User: The target is a DUF6876 family protein from Burkholderiaceae.

Target sequence: MQDKDTILRDLPNFTGTTHWYRIYPKVLLTDGTKYLADAADAYWLMDAVASHIMGREKVDSFAVVKLDVVGSAAVLTLDDGNGNVFASQDIPFTTFPLDEILVYCEWDGQRWTILLPSEH

Starting antibody Fv: VH: EVQLVESGGGLVQPGGSLRLSCAASGFTINSHAIHWVRQAPGKGLEWVASIKQSVSSTSYADSVKGRFTISADTSKNTAYLQMNSLRAEDTAVYYCARVKVILFLSSSSGKPKDTSYWGQGTLVTVSS VL: DIQMTQSPSSLSASVGDRVTITCRASQSLLSAVAWYQQKPGKAPKLLIYSASNLQSGVPSRFSGSRSGTDFTLTISSLQPEDFATYYCQQQVYLPWTFGQGTKVEIK

Structure prediction before any mutation:
């Protein structure tokens, strides 16, 4: 796991993606979210997001994901981009190195992609 | 150095059309999101449209959907806002901007520089 | 759409005063709020990004903070050049939305 300052310095450099990384049959990561998962030991976060987003393509093609870390606990929320939260998950313990993270999910007709805001 | 220069503003009658240009220098427009933000006289800022040409992404405010079209010509390093069916409430100074959205930077070392660039604005007046 | 409710709409203050401008978001934005300064006839200038990070070249008398959905811009000792209108902006959701603005007048 990289330290917080290294991750915060590197994340803004992801302004688009050249590769897509499949973590489930219909869920991809970008260069930026692959970096986040590797650097923060945060594949658990990608898995949690995937578990909430699979099947949502029947209702919506976009989601906003927020992780808010307070002490060693966190709250994960997903909303539809219009203020309607459709999933919330309490995380009683995490070693996630950042105080917060925001990512987007987009459906392209075949797969969900989890991406950083700087990549959008 | 990064610069954005708007042009194409002027006086136009209701129902008319106008095309604004945003000429970019110091960076390649294709790989950056470009935004149009407008400000009616004496009023606040209102986002209008965005384009990121490298991923073929465009977005519009509801107030302009179906009437305005944002585009880019990478060979001229210029973004455009085609404004059709203009209304009096479209009267505003129109800015183009390149804004790098940085959400979670707290380290003093490695702080990003020059995260926001705006042009000087171009005035569009829609009046009989 | 995310509403950014900014207050006050205007204020008058003396040079040297501490000025506080607030902006309340209609839902959680984490820290994804920017503050801009705009002088008459000029484009907006970024002061603060990510709620509390000072943009390069901005005087240290400017600071930003967040408490939940409440965001605050503070000028610790107002200077004559700080006469301007200030806007908060959320950068999470499209459409991007701005506060209504706060006009700061020097007495």

All structures and outcomes here are computed predictions, not laboratory measurements.

With each chain numbered sequentially, what does Q27T in the light chain (LC) do?

Advisor: It is expected to help. In CDR-L1, Gln27 grazes target Asn82 and Gly83, while the shorter threonine grazes Lys66 and Gly83. LC Tyr93 also shifts its packing from target Lys66 to Gly83, so the benefit may be indirect. This variant becomes the baseline.

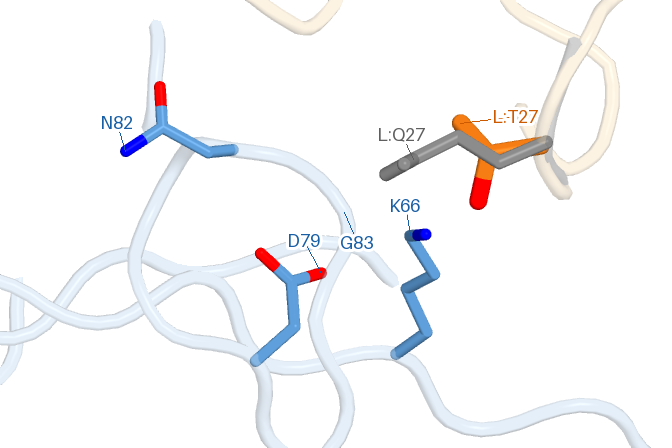
LC Q27T, with the old side chain gray, the new one orange, and target Lys66, Asp79, Asn82 and Gly83 blue. Here and below, any dashes link polar atoms that lie close in one sampled model; the text follows the consensus of the predictions, so the two can differ.

User: What about K52N in the heavy chain (HC)?

Advisor: It is predicted to weaken binding greatly. Lys52, in CDR-H2, hydrogen-bonds to the backbone of target Thr15 and Ser118 and rests against His120. Asparagine only brushes Ser118, and the antibody docks differently. It is probably too short to replace lysine.

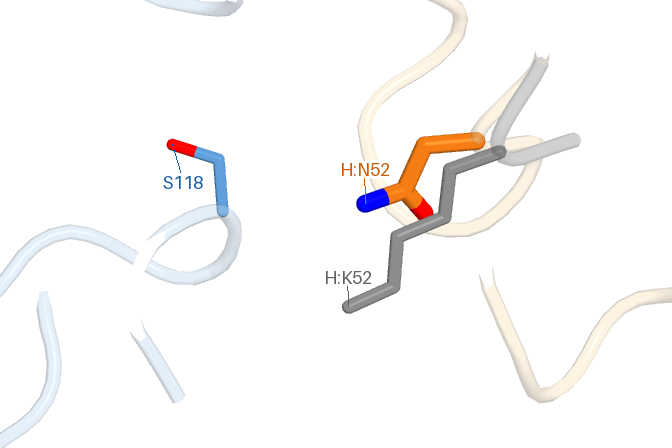
HC K52N near target Ser118, with the old binder laid onto the new pose.

User: And HC K52S?

Advisor: This is expected to hurt badly. No reliable docking emerges, so the new contacts are unknown, but serine presumably cannot reach the target backbone as lysine does.

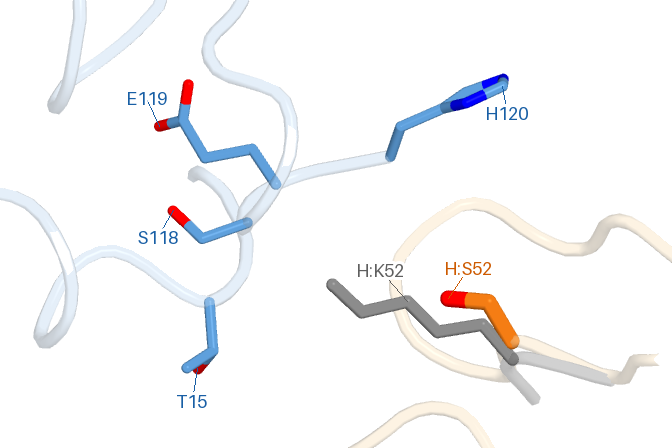
HC K52S laid onto the earlier pose, with target Thr15, Ser118, Glu119 and His120.

User: How does LC Y93N fare?

Advisor: It is expected to reduce affinity sharply. Tyr93, in CDR-L3, lies against target Val64, Asp79, Gly81 and Gly83 and hydrogen-bonds to Lys66 and Asp79. With asparagine, the antibody cannot be placed confidently. This patch seems to need a broad ring with a polar tip.

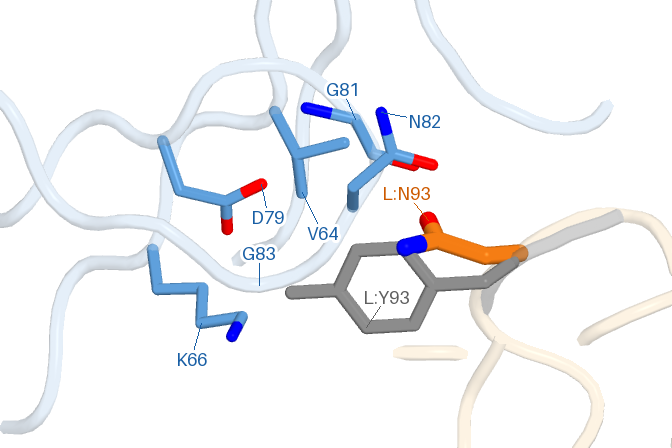
LC Y93N laid onto the earlier pose, with target Val64, Lys66, Asp79, Gly81 and Gly83.

User: What happens with LC S28G?

Advisor: Predicted binding is essentially unchanged. This CDR-L1 residue hydrogen-bonds to target Lys66 through its own backbone, which glycine does too. The baseline keeps serine.

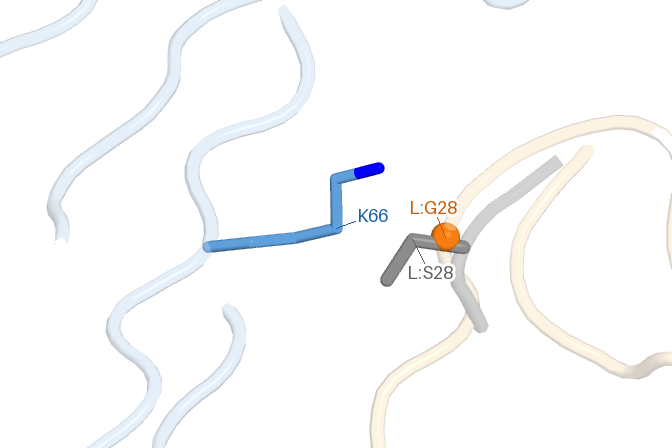
LC S28G beside target Lys66.

User: What about HC A33R + K113T?

Advisor: The modelled interface improves. Ala33, in CDR-H1, has no lasting target contact, whereas the longer arginine hydrogen-bonds to the backbone of target His120. Position 113, in CDR-H3, makes no steady contact as lysine or threonine. The new bond is a plausible explanation, but neither substitution is tested alone. Both join the baseline.

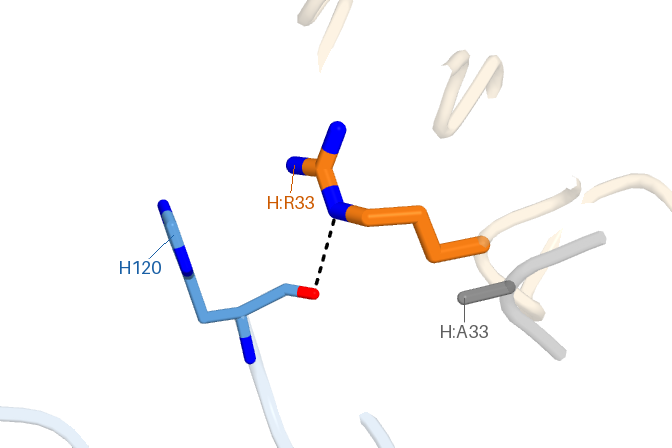
HC A33R beside target His120.

User: And LC S28Y?

Advisor: It is expected to neither help nor hurt. Tyrosine keeps the backbone bond to target Lys66 and adds packing and a hydrogen bond with Asp68. Why these bring no gain is unclear from the contacts. Serine stays.

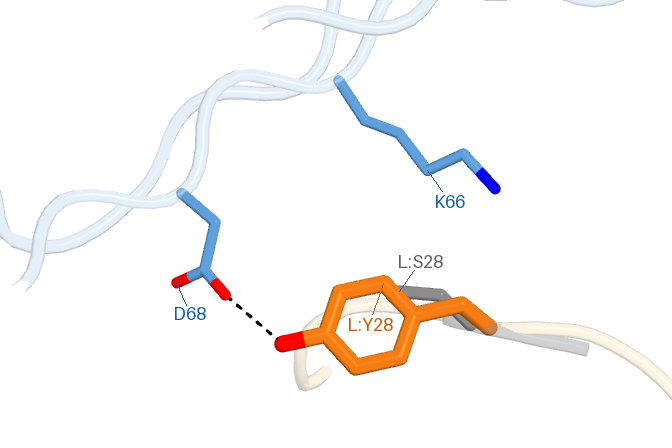
LC S28Y with target Lys66 and Asp68.

User: What does HC K52Y do?

Advisor: The modelled interface deteriorates severely. In the current baseline, Lys52 bonds to the backbone of target Thr15 and Glu119. Tyrosine retains the Thr15 bond and the packing against His120, but loses Glu119. Since reach alone does not suffice, lysine's flexible, positively charged end may be what suits these backbone groups.

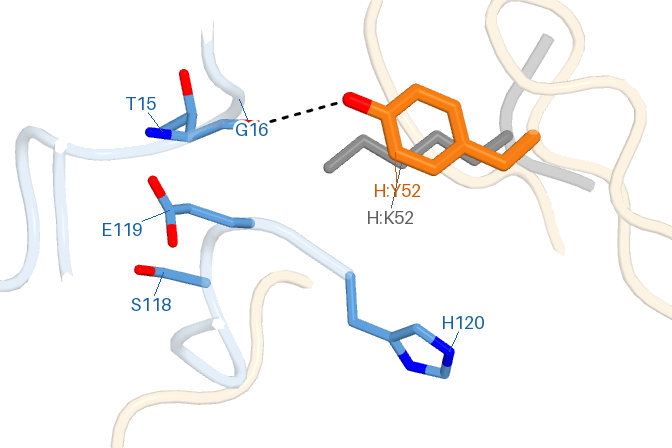
HC K52Y with target Thr15, Gly16, Ser118, Glu119 and His120.

User: How about LC L30D?

Advisor: It is predicted to weaken binding. Leu30, in CDR-L1, sits against target Lys66, Asp68, Glu100 and Leu102. Aspartate keeps only Glu100 and Leu102, and puts its negative charge beside that of Glu100. Repulsion may explain why LC Ser31 loses its hydrogen bonds to that glutamate. New contacts from HC Arg33, including a salt bridge to target Glu106, do not compensate.

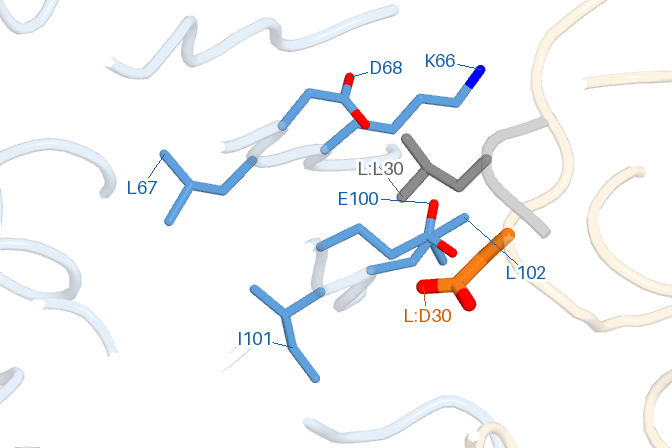
LC L30D with target Lys66, Asp68, Glu100 and Leu102.

User: And LC L30M?

Advisor: Expected affinity stays about level. Methionine leaves target Lys66 and Asp68 and lies along Glu100, Ile101 and Leu102. Among other shifts, LC Thr27 gains a hydrogen bond to target Lys66, while LC Ser31 loses its backbone bond to Glu100. Another uncharged, hydrophobic side chain appears acceptable here, but leucine remains.

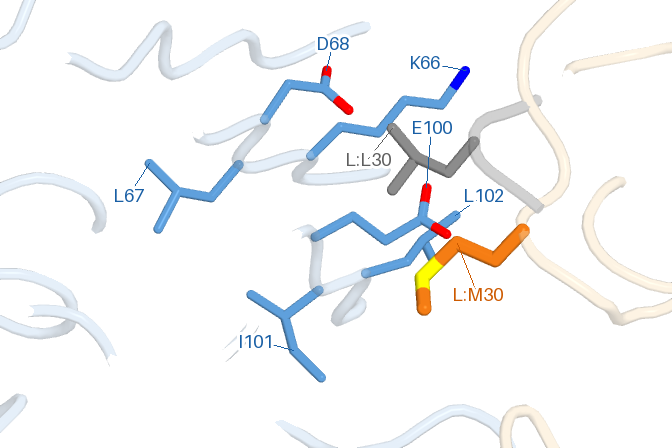
LC L30M with target Lys66, Asp68, Glu100, Ile101 and Leu102.

User: What comes of HC F104Y?

Advisor: The modelled interface is about as good as before. Either ring at this CDR-H3 position leans on target Leu8, and the added hydroxyl finds no partner on the target. The substitution is not kept.

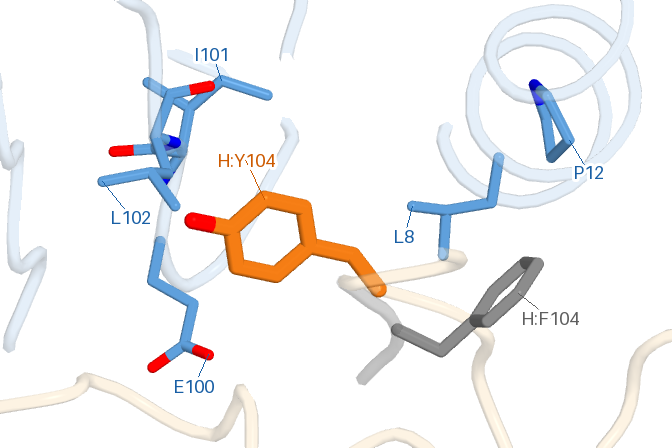
HC F104Y with target Leu8, Pro12, Glu100, Ile101 and Leu102.

User: What about LC T27Y?

Advisor: It is expected to hurt a great deal. Where threonine only skims target Lys66 and Gly83, tyrosine presses against Gly83. LC Tyr93 loses its own contact there, and LC Ser31 loses its backbone bond to target Glu100. The bulky ring may crowd its neighbours, which would fit threonine's advantage over glutamine.

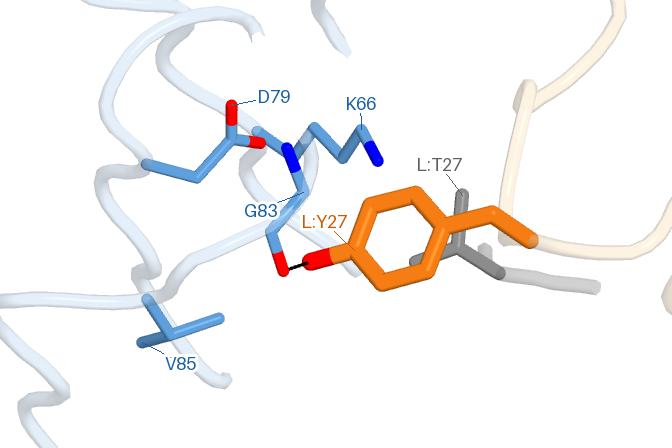
LC T27Y with target Lys66, Asp79, Gly83 and Val85.

User: How does LC V92L do?

Advisor: It is expected to reduce affinity. Val92, in CDR-L3, touches target Leu102 and uses its backbone to bond with target Tyr104. Leucine keeps both and adds packing against that tyrosine. However, LC Ser31 loses its bonds to target Glu100, and HC Leu103 loses target Ile101. The extra bulk may nudge the surrounding loops out of place.

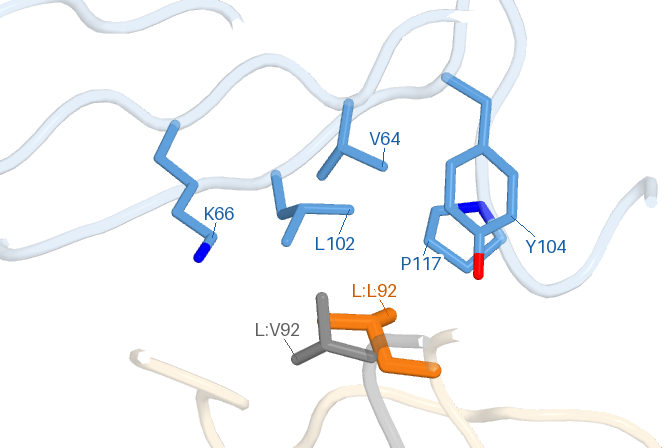
LC V92L with target Val64, Lys66, Leu102, Tyr104 and Pro117.

User: And LC S31G + Y93D?

Advisor: The pair is predicted to weaken binding drastically, and no dependable arrangement of the complex emerges. Glycine removes the CDR-L1 hydroxyl that bonds to target Glu100. Aspartate removes the Tyr93 ring and would bring a negative charge near target Asp79. The Y93N result makes the lost ring a suspect, but this variant cannot separate the effects.

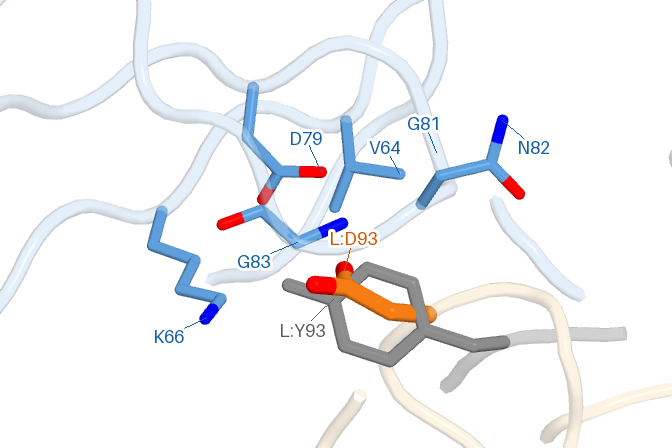
LC Y93D laid onto the earlier pose, with target Val64, Lys66, Asp79, Gly81 and Gly83.

User: What does HC F104G do?

Advisor: It is expected to enhance affinity. The ring's contact with target Leu8 disappears, as does that of HC Leu103 with target Ile101, but the glycine backbone now hydrogen-bonds to target Glu100. Glycine's flexibility may allow a loop shape that neither aromatic residue favors. It enters the baseline.

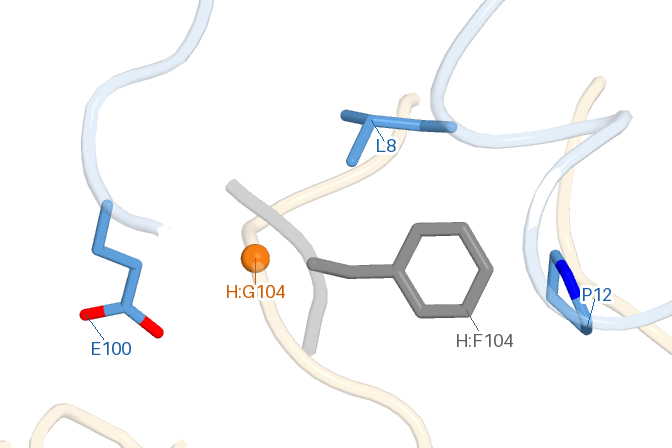
HC F104G with target Leu8, Pro12 and Glu100.

User: How about HC R33W?

Advisor: The modelled interface deteriorates sharply. Tryptophan rests against target His120 but lacks arginine's hydrogen bond to its backbone. This end of the target chain seems to prefer a flexible, positively charged donor to a rigid ring.

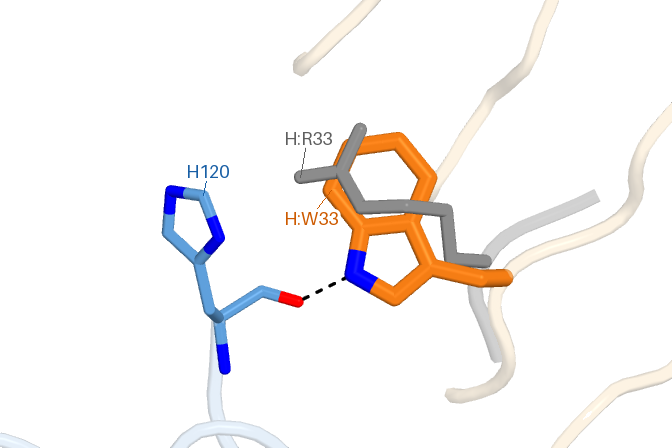
HC R33W beside target His120.

User: And HC L105F + LC L30K?

Advisor: Together they are expected to hurt. In CDR-H3, Leu105 grazes target Lys4, Leu8 and Asp99, and phenylalanine touches Leu8 and Pro12 just as lightly. LC Lys30 keeps most of leucine's packing and forms a salt bridge with target Asp68. Yet LC Ser31 loses its bonds to target Glu100, and HC Lys52 its bond to target Thr15. These losses may outweigh the bridge, though neither substitution can be blamed alone.

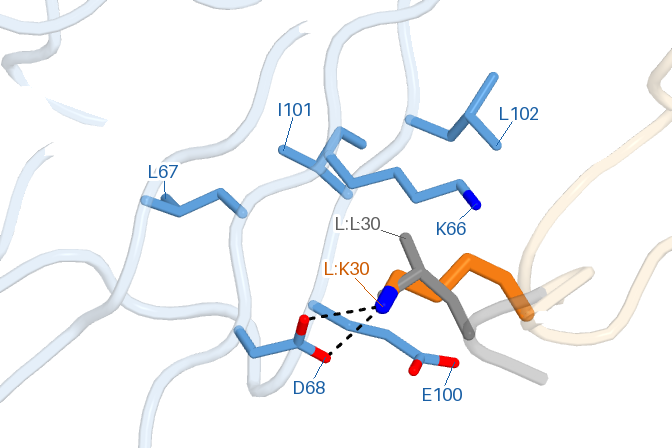
LC L30K with target Lys66, Asp68, Glu100 and Leu102.

User: Which design is best overall?

Advisor: The one carrying HC A33R + F104G + K113T and LC Q27T, which is predicted to bind far better than the start.

Its sequence: VH: EVQLVESGGGLVQPGGSLRLSCAASGFTINSHRIHWVRQAPGKGLEWVASIKQSVSSTSYADSVKGRFTISADTSKNTAYLQMNSLRAEDTAVYYCARVKVILGLSSSSGKPTDTSYWGQGTLVTVSS VL: DIQMTQSPSSLSASVGDRVTITCRASTSLLSAVAWYQQKPGKAPKLLIYSASNLQSGVPSRFSGSRSGTDFTLTISSLQPEDFATYYCQQQVYLPWTFGQGTKVEIK

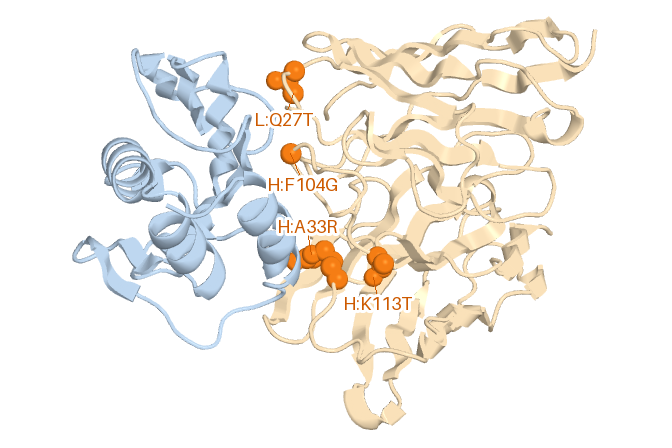
The whole final complex, with the target pale blue, the binder pale orange and side chains that differ from the start as orange spheres.

User: What does this target want from a binder?

Advisor: The predictions favor long, positively charged hydrogen-bond donors facing the backbone of target Thr15 and Ser118 to His120, as HC Lys52 and Arg33 provide. They also favor tyrosine at LC 93, covering target Val64, Gly81 and Gly83 while bonding to Lys66 and Asp79.

Around target Glu100, the favored design offers hydrogen bonds from LC Ser31 and the HC Gly104 backbone, plus a salt bridge from framework LC Arg66, which also pairs with target Asp68. Moderately sized hydrophobic residues, LC Leu30, LC Val92 and HC Leu103, cover target Leu102, while HC Ile102 meets target Pro12. LC 27 does best as a compact threonine, and LC 28, which bonds through its backbone, tolerates both glycine and tyrosine.

The predictions argue against replacing HC Lys52 or LC Tyr93, large rings at HC 33 or LC 27, extra bulk at LC 92, and negative or possibly any charge at LC 30. Added contacts tend not to improve the modelled interface when existing hydrogen bonds are lost in exchange.